The target is a bacterial four helix bundle protein.

Target sequence: MTGSFISPHGGYHTLLSYQKAQIVYDATVYFCNRFYLKPDRTIDRMVQAARLGMQNIVEGSQAPGASKETEIRLTSVARASLEELLEDYRDFLRGQGLQEWPQGHPYTKRMRELNGQPGADYETFRKGIEHADPEVSANVVIWLVKVTTFLLDTQLQQLEQTYLKDGGLRERMYNARLAEHSKPKNGI

Starting minibinder sequence: LSKAARDLIAALDDDISLEDVAIEWYQEQLKYDKSLSEQDRKNARKTIAMLAKSLEETKAERRRVAQ

The two are predicted to dock like this:
């Protein structure tokens, strides 16, 4: 068991990204146990990516205010881990000849409605996560990963703006790169 | 519609949906989370404004691609 019950900086319950990452981790453990036949290096990779995503959000949120740079770095690592996990789920769908759902899909719209309720947790998404159809299960977790990474991007943007203000710092190359990567890929 | 245009519209629709989800979440926190400090509330309002601007820009681009 991780130290997931340790409260970061008095606002832990307001970290929706952590709450979603926790669901993603539990869902990924379930998914791998159900839809992969044997111990597989892919199982270890997926579970580790989900675990690192969750753990680096917690460690980043527990950093003292004097270490904003550390908080940015750990949050960025968490985002990168979840991006790897997203690609692993996409590879699963592709290998099975299954489709990733667009945002207009009826089930995607339902997930958004459920997510908007206060206190959404694993039980809220259980029917999707534990669905017998692997296309349903994978797409539910993909949606949760997409939401989590987007929230982390938003947190990074806010942290970087605060860091620049507090330090009177010149624009850093890293911050400029993050701002550029936060835009839609086509930029149009 | 070309495949390239359909792919771009799908990506823009993803961005719009995710921006809406994030805005809704920050609005929910402002309404119901009594533990937020005044600085946290100020930061949430700034974040909502940033996301709302990005959302309008993304919607405008979607309209251009769909013409």
């Amino acid at each position: 068991m991780t130290g997931s019950f340790i409260s970061p900086h008095g606002g832990y319950h307001t970290l929706l990204s952590y709450q979603k990452a926790q669901i993603v981790y539990d869902a990924t453990v379930y998914f791998c146990n159900r839809f992969y036949l044997k111990p597989d290096r892919t199982i270890d990779r997926m579970v580790q990516a989900a675990r690192l995503g969750m753990q680096n959000i917690v460690e980043g949120s527990q950093a003292p205010g004097a270490s904003k740079e550390t908080e940015i770095r750990l949050t960025s690592v968490a985002r990168a881990s979840l991006e790897e996990l997203l690609e692993d789920y996409r590879d699963f769908l592709r290998g099975q000849g299954l489709q990733e759902w667009p945002q207009g899909h009826p089930y995607t719209k339902r997930m958004r409605e459920l997510n908007g309720q206060p206190g959404a947790d694993y039980e809220t998404f259980r029917k999707g996560i534990e669905h017998a159809d692997p296309e349903v299960s994978a797409n539910v977790v993909i949606w949760l990963v997409k939401v989590t990474t987007f929230l982390l991007d938003t947190q990074l943007q806010q942290l970087e703006q605060t860091y620049l203000k507090d330090g009177g710092l010149r624009e850093r190359m890293y911050n400029a790169r993050l701002a550029e990567h936060s835009k839609p890929k086509n930029g149009i | 519609l070309s495949k390239a245009a359909r792919d771009l519209i799908a990506a823009l629709d993803d961005d719009i949906s995710l921006e809406d989800v994030a805005i809704e979440w920050y609005q929910e926190q402002l309404k119901y989370d009594k533990s937020l400090s005044e600085q946290d509330r100020k930061n949430a309002r700034k974040t909502i404004a940033m996301l709302a601007k990005s959302l309008e820009e993304t919607k405008a681009e979607r309209r251009r691609v769909a013409q």

All structures and effects on binding described here are a model's predictions, and none has been measured.

## Mutant 1: Ala22Asp

Swapping Ala22 for aspartate in the binder's first helix reduces predicted binding relative to the starting design, our baseline. Alanine rests against the target's Phe150, whereas the mutant has no reliable placement. A charged group probably suits this aromatic surface less well than a methyl does.

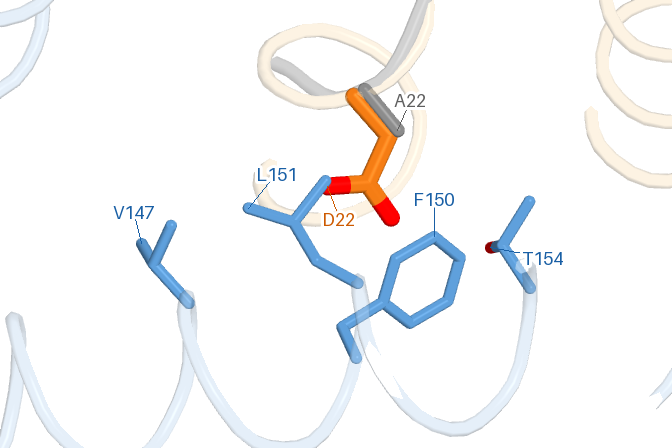
Ala22Asp overlaid on the baseline pose, with the old side chain gray, the new one orange, and target residues including Phe150 and Leu151 blue. These views use one predicted model apiece and draw its polar contacts as dashes; a bond that most other predictions lack is treated as absent in the text.

## Mutant 2: Asn43Arg

With Asn43Arg in the second helix, computed binding goes down. Asparagine only grazes the target's Gln158, and the mutant's position is uncertain, so the contacts do not explain the loss.

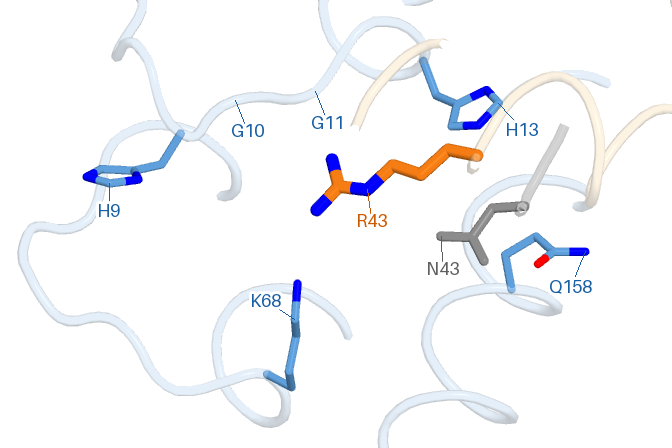
Asn43Arg with target His13, Lys68 and Gln158.

## Mutant 3: Leu18Asp

Leu18Asp, in the first helix, lowers predicted binding. Leucine nestles against the target's Lys146, Val147 and Phe150, while aspartate yields no dependable complex. Any attraction to the lysine probably cannot repay the loss of hydrophobic packing.

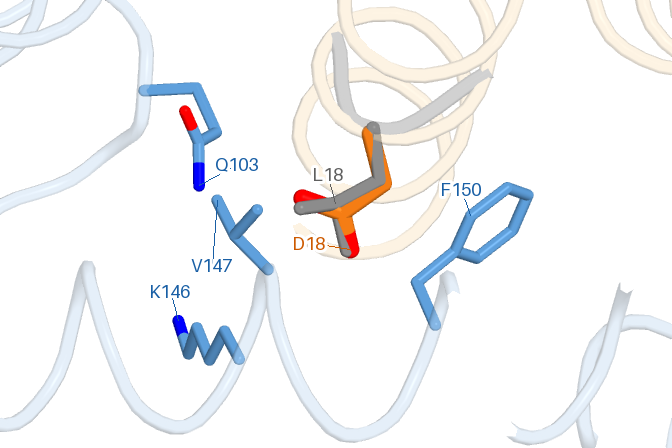
Leu18Asp overlaid on the baseline pose, with target Lys146, Val147 and Phe150.

## Mutant 4: Asp14Phe and Val21Ile

This mutant pairs Asp14Phe with Val21Ile in the first helix, and computed binding falls sharply. In the baseline, Asp14 forms a salt bridge with target Lys146, and Val21 lies against target Arg112 and Val147. The mutant cannot be placed reliably. Lost charge, added bulk or both could be responsible.

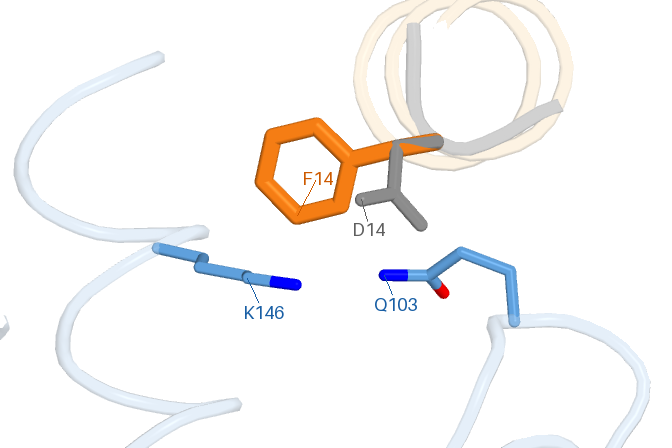
Asp14Phe overlaid on the baseline pose, with target Gln103 and Lys146.

## Mutant 5: Val21Arg and Thr47Ile

Val21Arg and Thr47Ile, one in each helix, greatly reduce predicted binding. Arginine brings positive charge to where valine meets target Arg112, and isoleucine lacks the hydroxyl for threonine's hydrogen bond to target Gln158. Either might explain why no clear complex emerges.

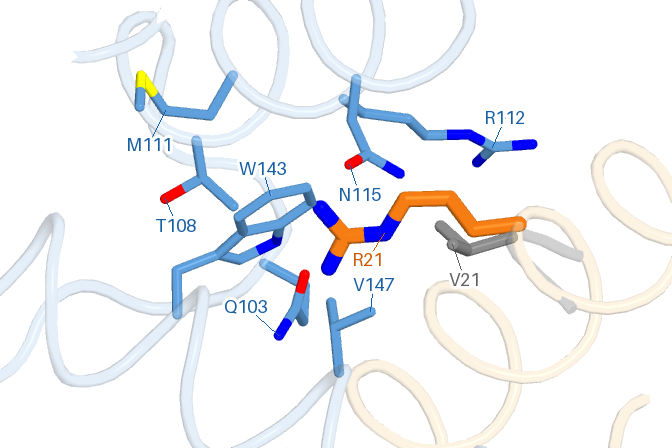
Val21Arg overlaid on the baseline pose, with target Arg112, Trp143 and Val147.

## Mutant 6: Ser17Leu

Computed binding drops steeply with Ser17Leu in the first helix. Serine sits against target Gln103 and hydrogen bonds to it, while the mutant's placement is unresolved. Leucine may be too large and nonpolar for this spot.

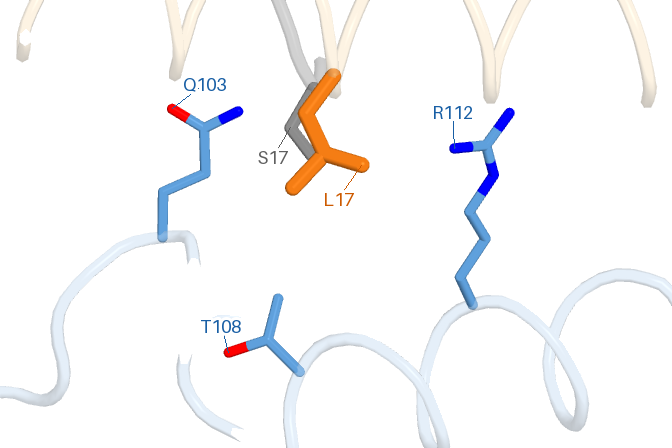
Ser17Leu with target Gln103, Thr108 and Arg112.

## Mutant 7: Glu19Leu

The first-helix swap Glu19Leu reduces predicted binding. Glutamate leans on target Phe150, and leucine might seem a natural partner for that ring, yet the mutant finds no convincing fit. The contacts leave the reason open.

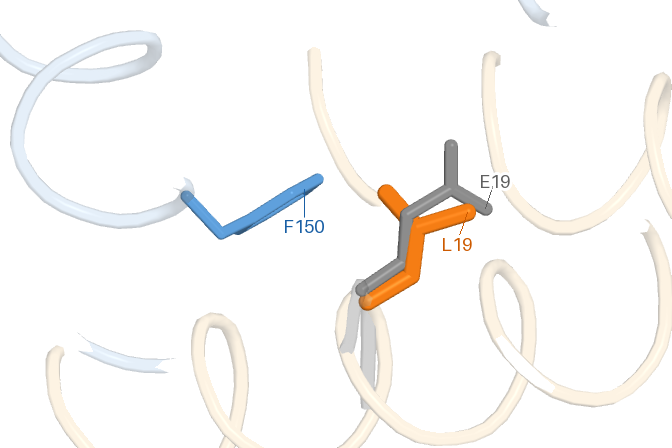
Glu19Leu overlaid on the baseline pose, with target Phe150.

## Mutant 8: Glu19Thr

With Glu19Thr at the same position, computed binding goes up. Threonine touches target Phe150 just as glutamate does. Its compact shape, branched at the beta carbon next to the backbone, may fit the ring better. This mutant becomes the baseline.

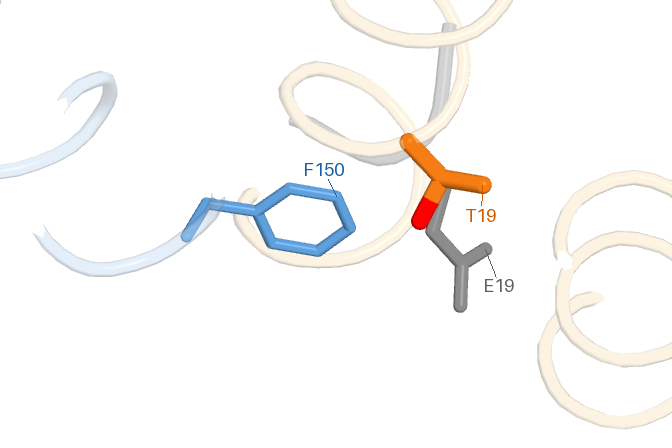
Glu19Thr with target Phe150.

## Mutant 9: Asp14Gly

Predicted binding is much reduced by Asp14Gly. In the new baseline, Asp14 touches and hydrogen bonds to target Gln103, besides pairing with target Lys146. Glycine has no side chain for either job and can loosen a helix, which may explain the lack of a settled complex.

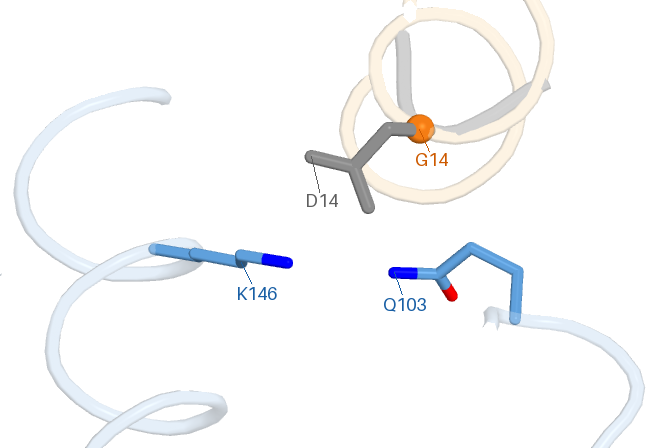
Asp14Gly overlaid on the baseline pose, with target Gln103 and Lys146.

## Mutant 10: Asp14Met and Gln29Met

Together, Asp14Met and Gln29Met send computed binding far down. Methionine cannot replace the salt bridge to target Lys146, and Gln29, further along the first helix, normally contacts target Tyr12. The new contacts are uncertain. The missing acid is a plausible cause, although the two effects cannot be separated.

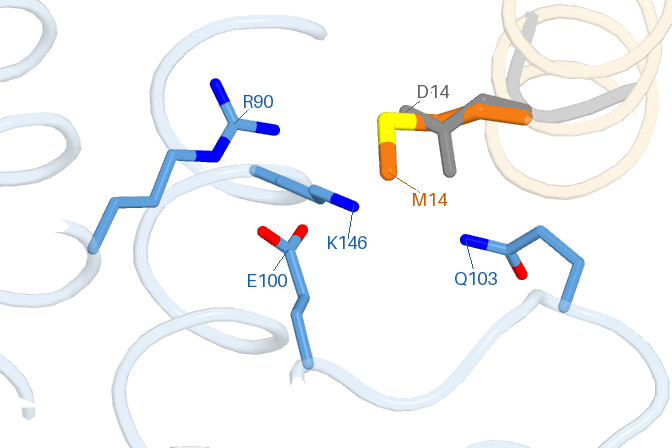
Asp14Met overlaid on the baseline pose, with target Gln103 and Lys146.

## Mutant 11: Ser17Thr

Ser17Thr strongly reduces predicted binding. Threonine keeps a hydroxyl that could in principle bond to target Gln103, yet no trustworthy fit appears. Taken with the leucine result, this suggests little tolerance for anything larger than serine.

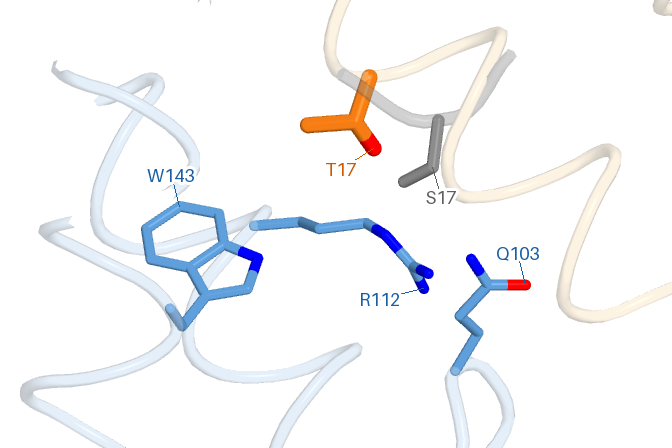
Ser17Thr with target Gln103, Arg112 and Trp143.

## Mutant 12: Asp20Gln

Computed binding goes down with Asp20Gln in the first helix. Aspartate only brushes target Arg112 in this baseline, and the mutant has no well-defined placement. Opposite charges attract even without close contact, so neutral glutamine may give up a useful pull.

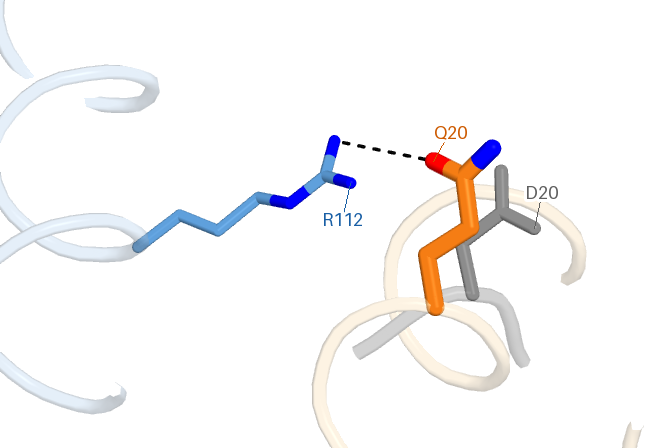
Asp20Gln with target Arg112.

## Mutant 13: Asp14Ser

Asp14Ser brings a large fall in predicted binding. Aspartate engages both Gln103 and Lys146 on the target, while serine leaves the complex unresolved. Since serine can hydrogen bond but cannot form a salt bridge, polarity alone seems insufficient.

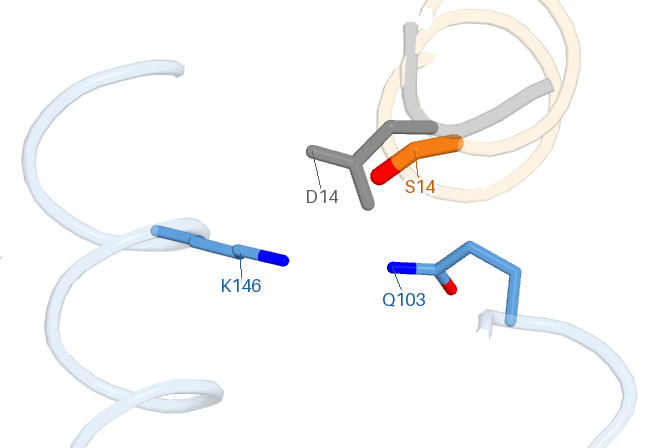
Asp14Ser overlaid on the baseline pose, with target Gln103 and Lys146.

## Mutant 14: Asp14Glu and Glu28Leu

Combining Asp14Glu and Glu28Leu in the first helix greatly improves predicted binding. Glu14 lies against target Gln103 and Lys146 and preserves the salt bridge. Leu28 reaches target Gly116, whereas Glu28 has no consistent partner.

The binder also shifts. Its Trp25 gains a hydrogen bond to target Asn115, Tyr26 meets target Leu16, and Gln29 hydrogen bonds to the backbone of target Thr14. In exchange, Glu24 loses its salt bridge to target Arg112, Trp25 leaves target Leu16, and Leu36 leaves target Tyr12. Retained charge, new packing and the shift may all contribute, so neither swap gets sole credit. Both enter the baseline.

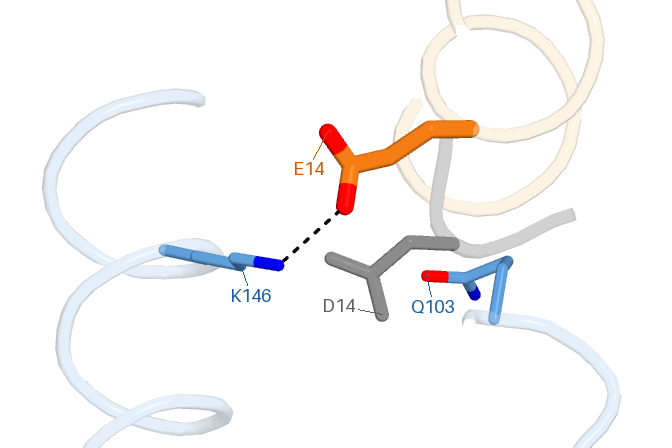
Asp14Glu with target Gln103 and Lys146.

## Mutant 15: Thr19Asp

After Thr19Asp, computed binding is far lower. Threonine's contact with target Phe150 gives way to a salt bridge with target Arg73, with the binder docked differently. A charge held so close to the backbone probably suits the aromatic patch poorly.

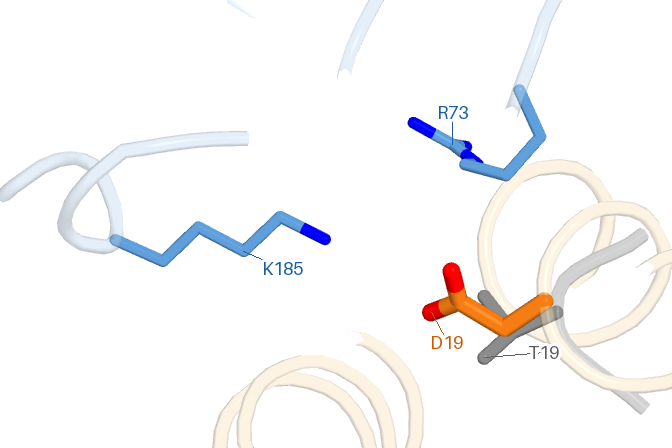
Thr19Asp with target Arg73 and Lys185, the old binder overlaid on the new pose.

## Mutant 16: Glu14Ile

Glu14Ile cuts predicted binding severely. The salt bridge to target Lys146 disappears, and the binder adopts another arrangement, with isoleucine against target Leu169. An acid here appears to help hold the binder in place.

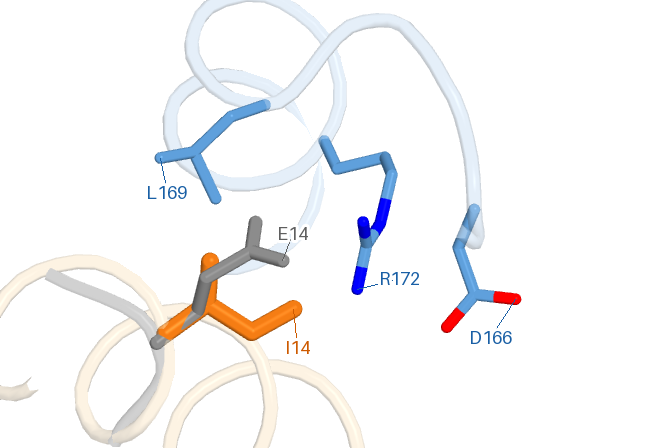
Glu14Ile with target Asp166, Leu169 and Arg172, the old binder overlaid on the new pose.

## Mutant 17: Trp25Leu

With Trp25Leu in the first helix, computed binding rises sharply. Tryptophan contacts the target's Lys20, Asn115, Val147 and Leu151, and hydrogen bonds to the side chain and backbone of Asn115. Leucine keeps Lys20 and Leu151 and adds target Leu16, while binder Glu24 regains its salt bridge with target Arg112. The smaller side chain may let the surfaces settle together well enough to outweigh the lost hydrogen bonds. This swap joins the baseline.

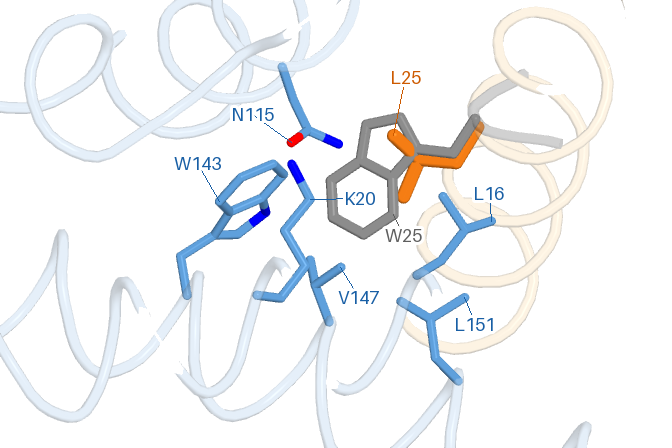
Trp25Leu with target Leu16, Lys20, Asn115 and Leu151.

## Mutant 18: Thr19Ile

Thr19Ile leaves predicted binding essentially unchanged, and the baseline keeps threonine. Both residues rest on target Phe150 and both branch at the beta carbon, unlike glutamate, leucine and aspartate. Shape therefore seems to matter more here than the hydroxyl.

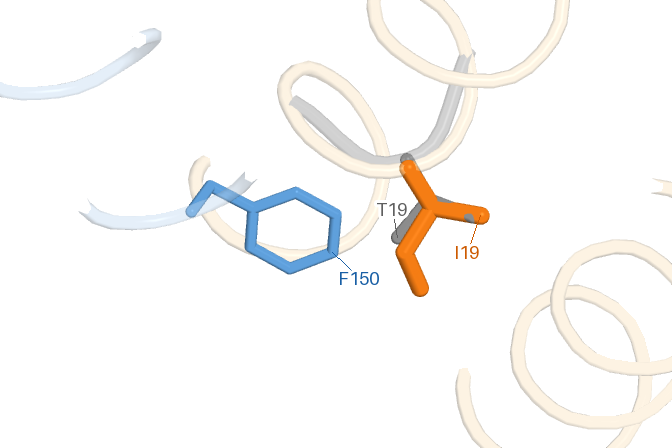
Thr19Ile with target Phe150.

## What the predictions favor

The best design overall is mutant 17, which carries Asp14Glu, Glu19Thr, Trp25Leu and Glu28Leu. Its predicted binding is greatly improved over the start, and its interface is modelled with confidence.

Final sequence: LSKAARDLIAALDEDISLTDVAIELYQLQLKYDKSLSEQDRKNARKTIAMLAKSLEETKAERRRVAQ

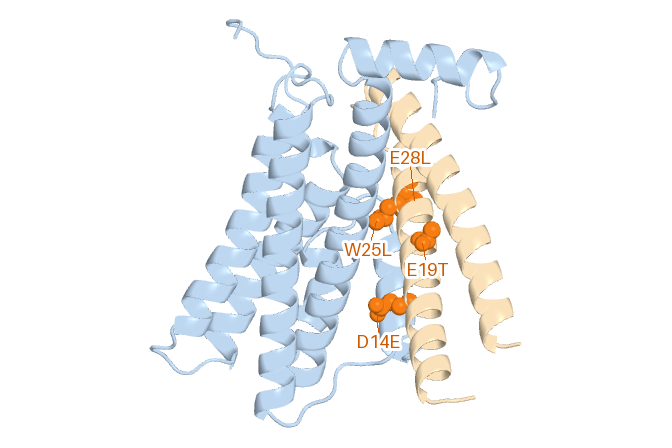
The final complex, with the target pale blue, the binder pale orange and side chains that differ from the start as orange spheres.

The binder's first helix carries most of the interface. At its centre, the predictions favor nonpolar Leu18, Val21 and Ala22 against the target patch around Val147 and Phe150, with beta-branched threonine or isoleucine at position 19. Leucine is preferred to tryptophan at 25, facing target Leu16, Lys20 and Leu151. Leu28 extends the packing to target Gly116, although it is never tested alone.

Around this core, the predictions favor an acid at binder position 14 for target Lys146 and a small serine at 17 for target Gln103. Binder Asp20 and Glu24 complement target Arg112. The second helix adds a hydrogen bond from Thr47 to target Gln158, plus packing from Met50 and Leu51.

The swaps to avoid, by these predictions, are those that remove the acid at binder position 14 or 20, enlarge Ser17, put leucine at 19 or arginine at 43, or face target Phe150 with aspartate at 18, 19 or 22.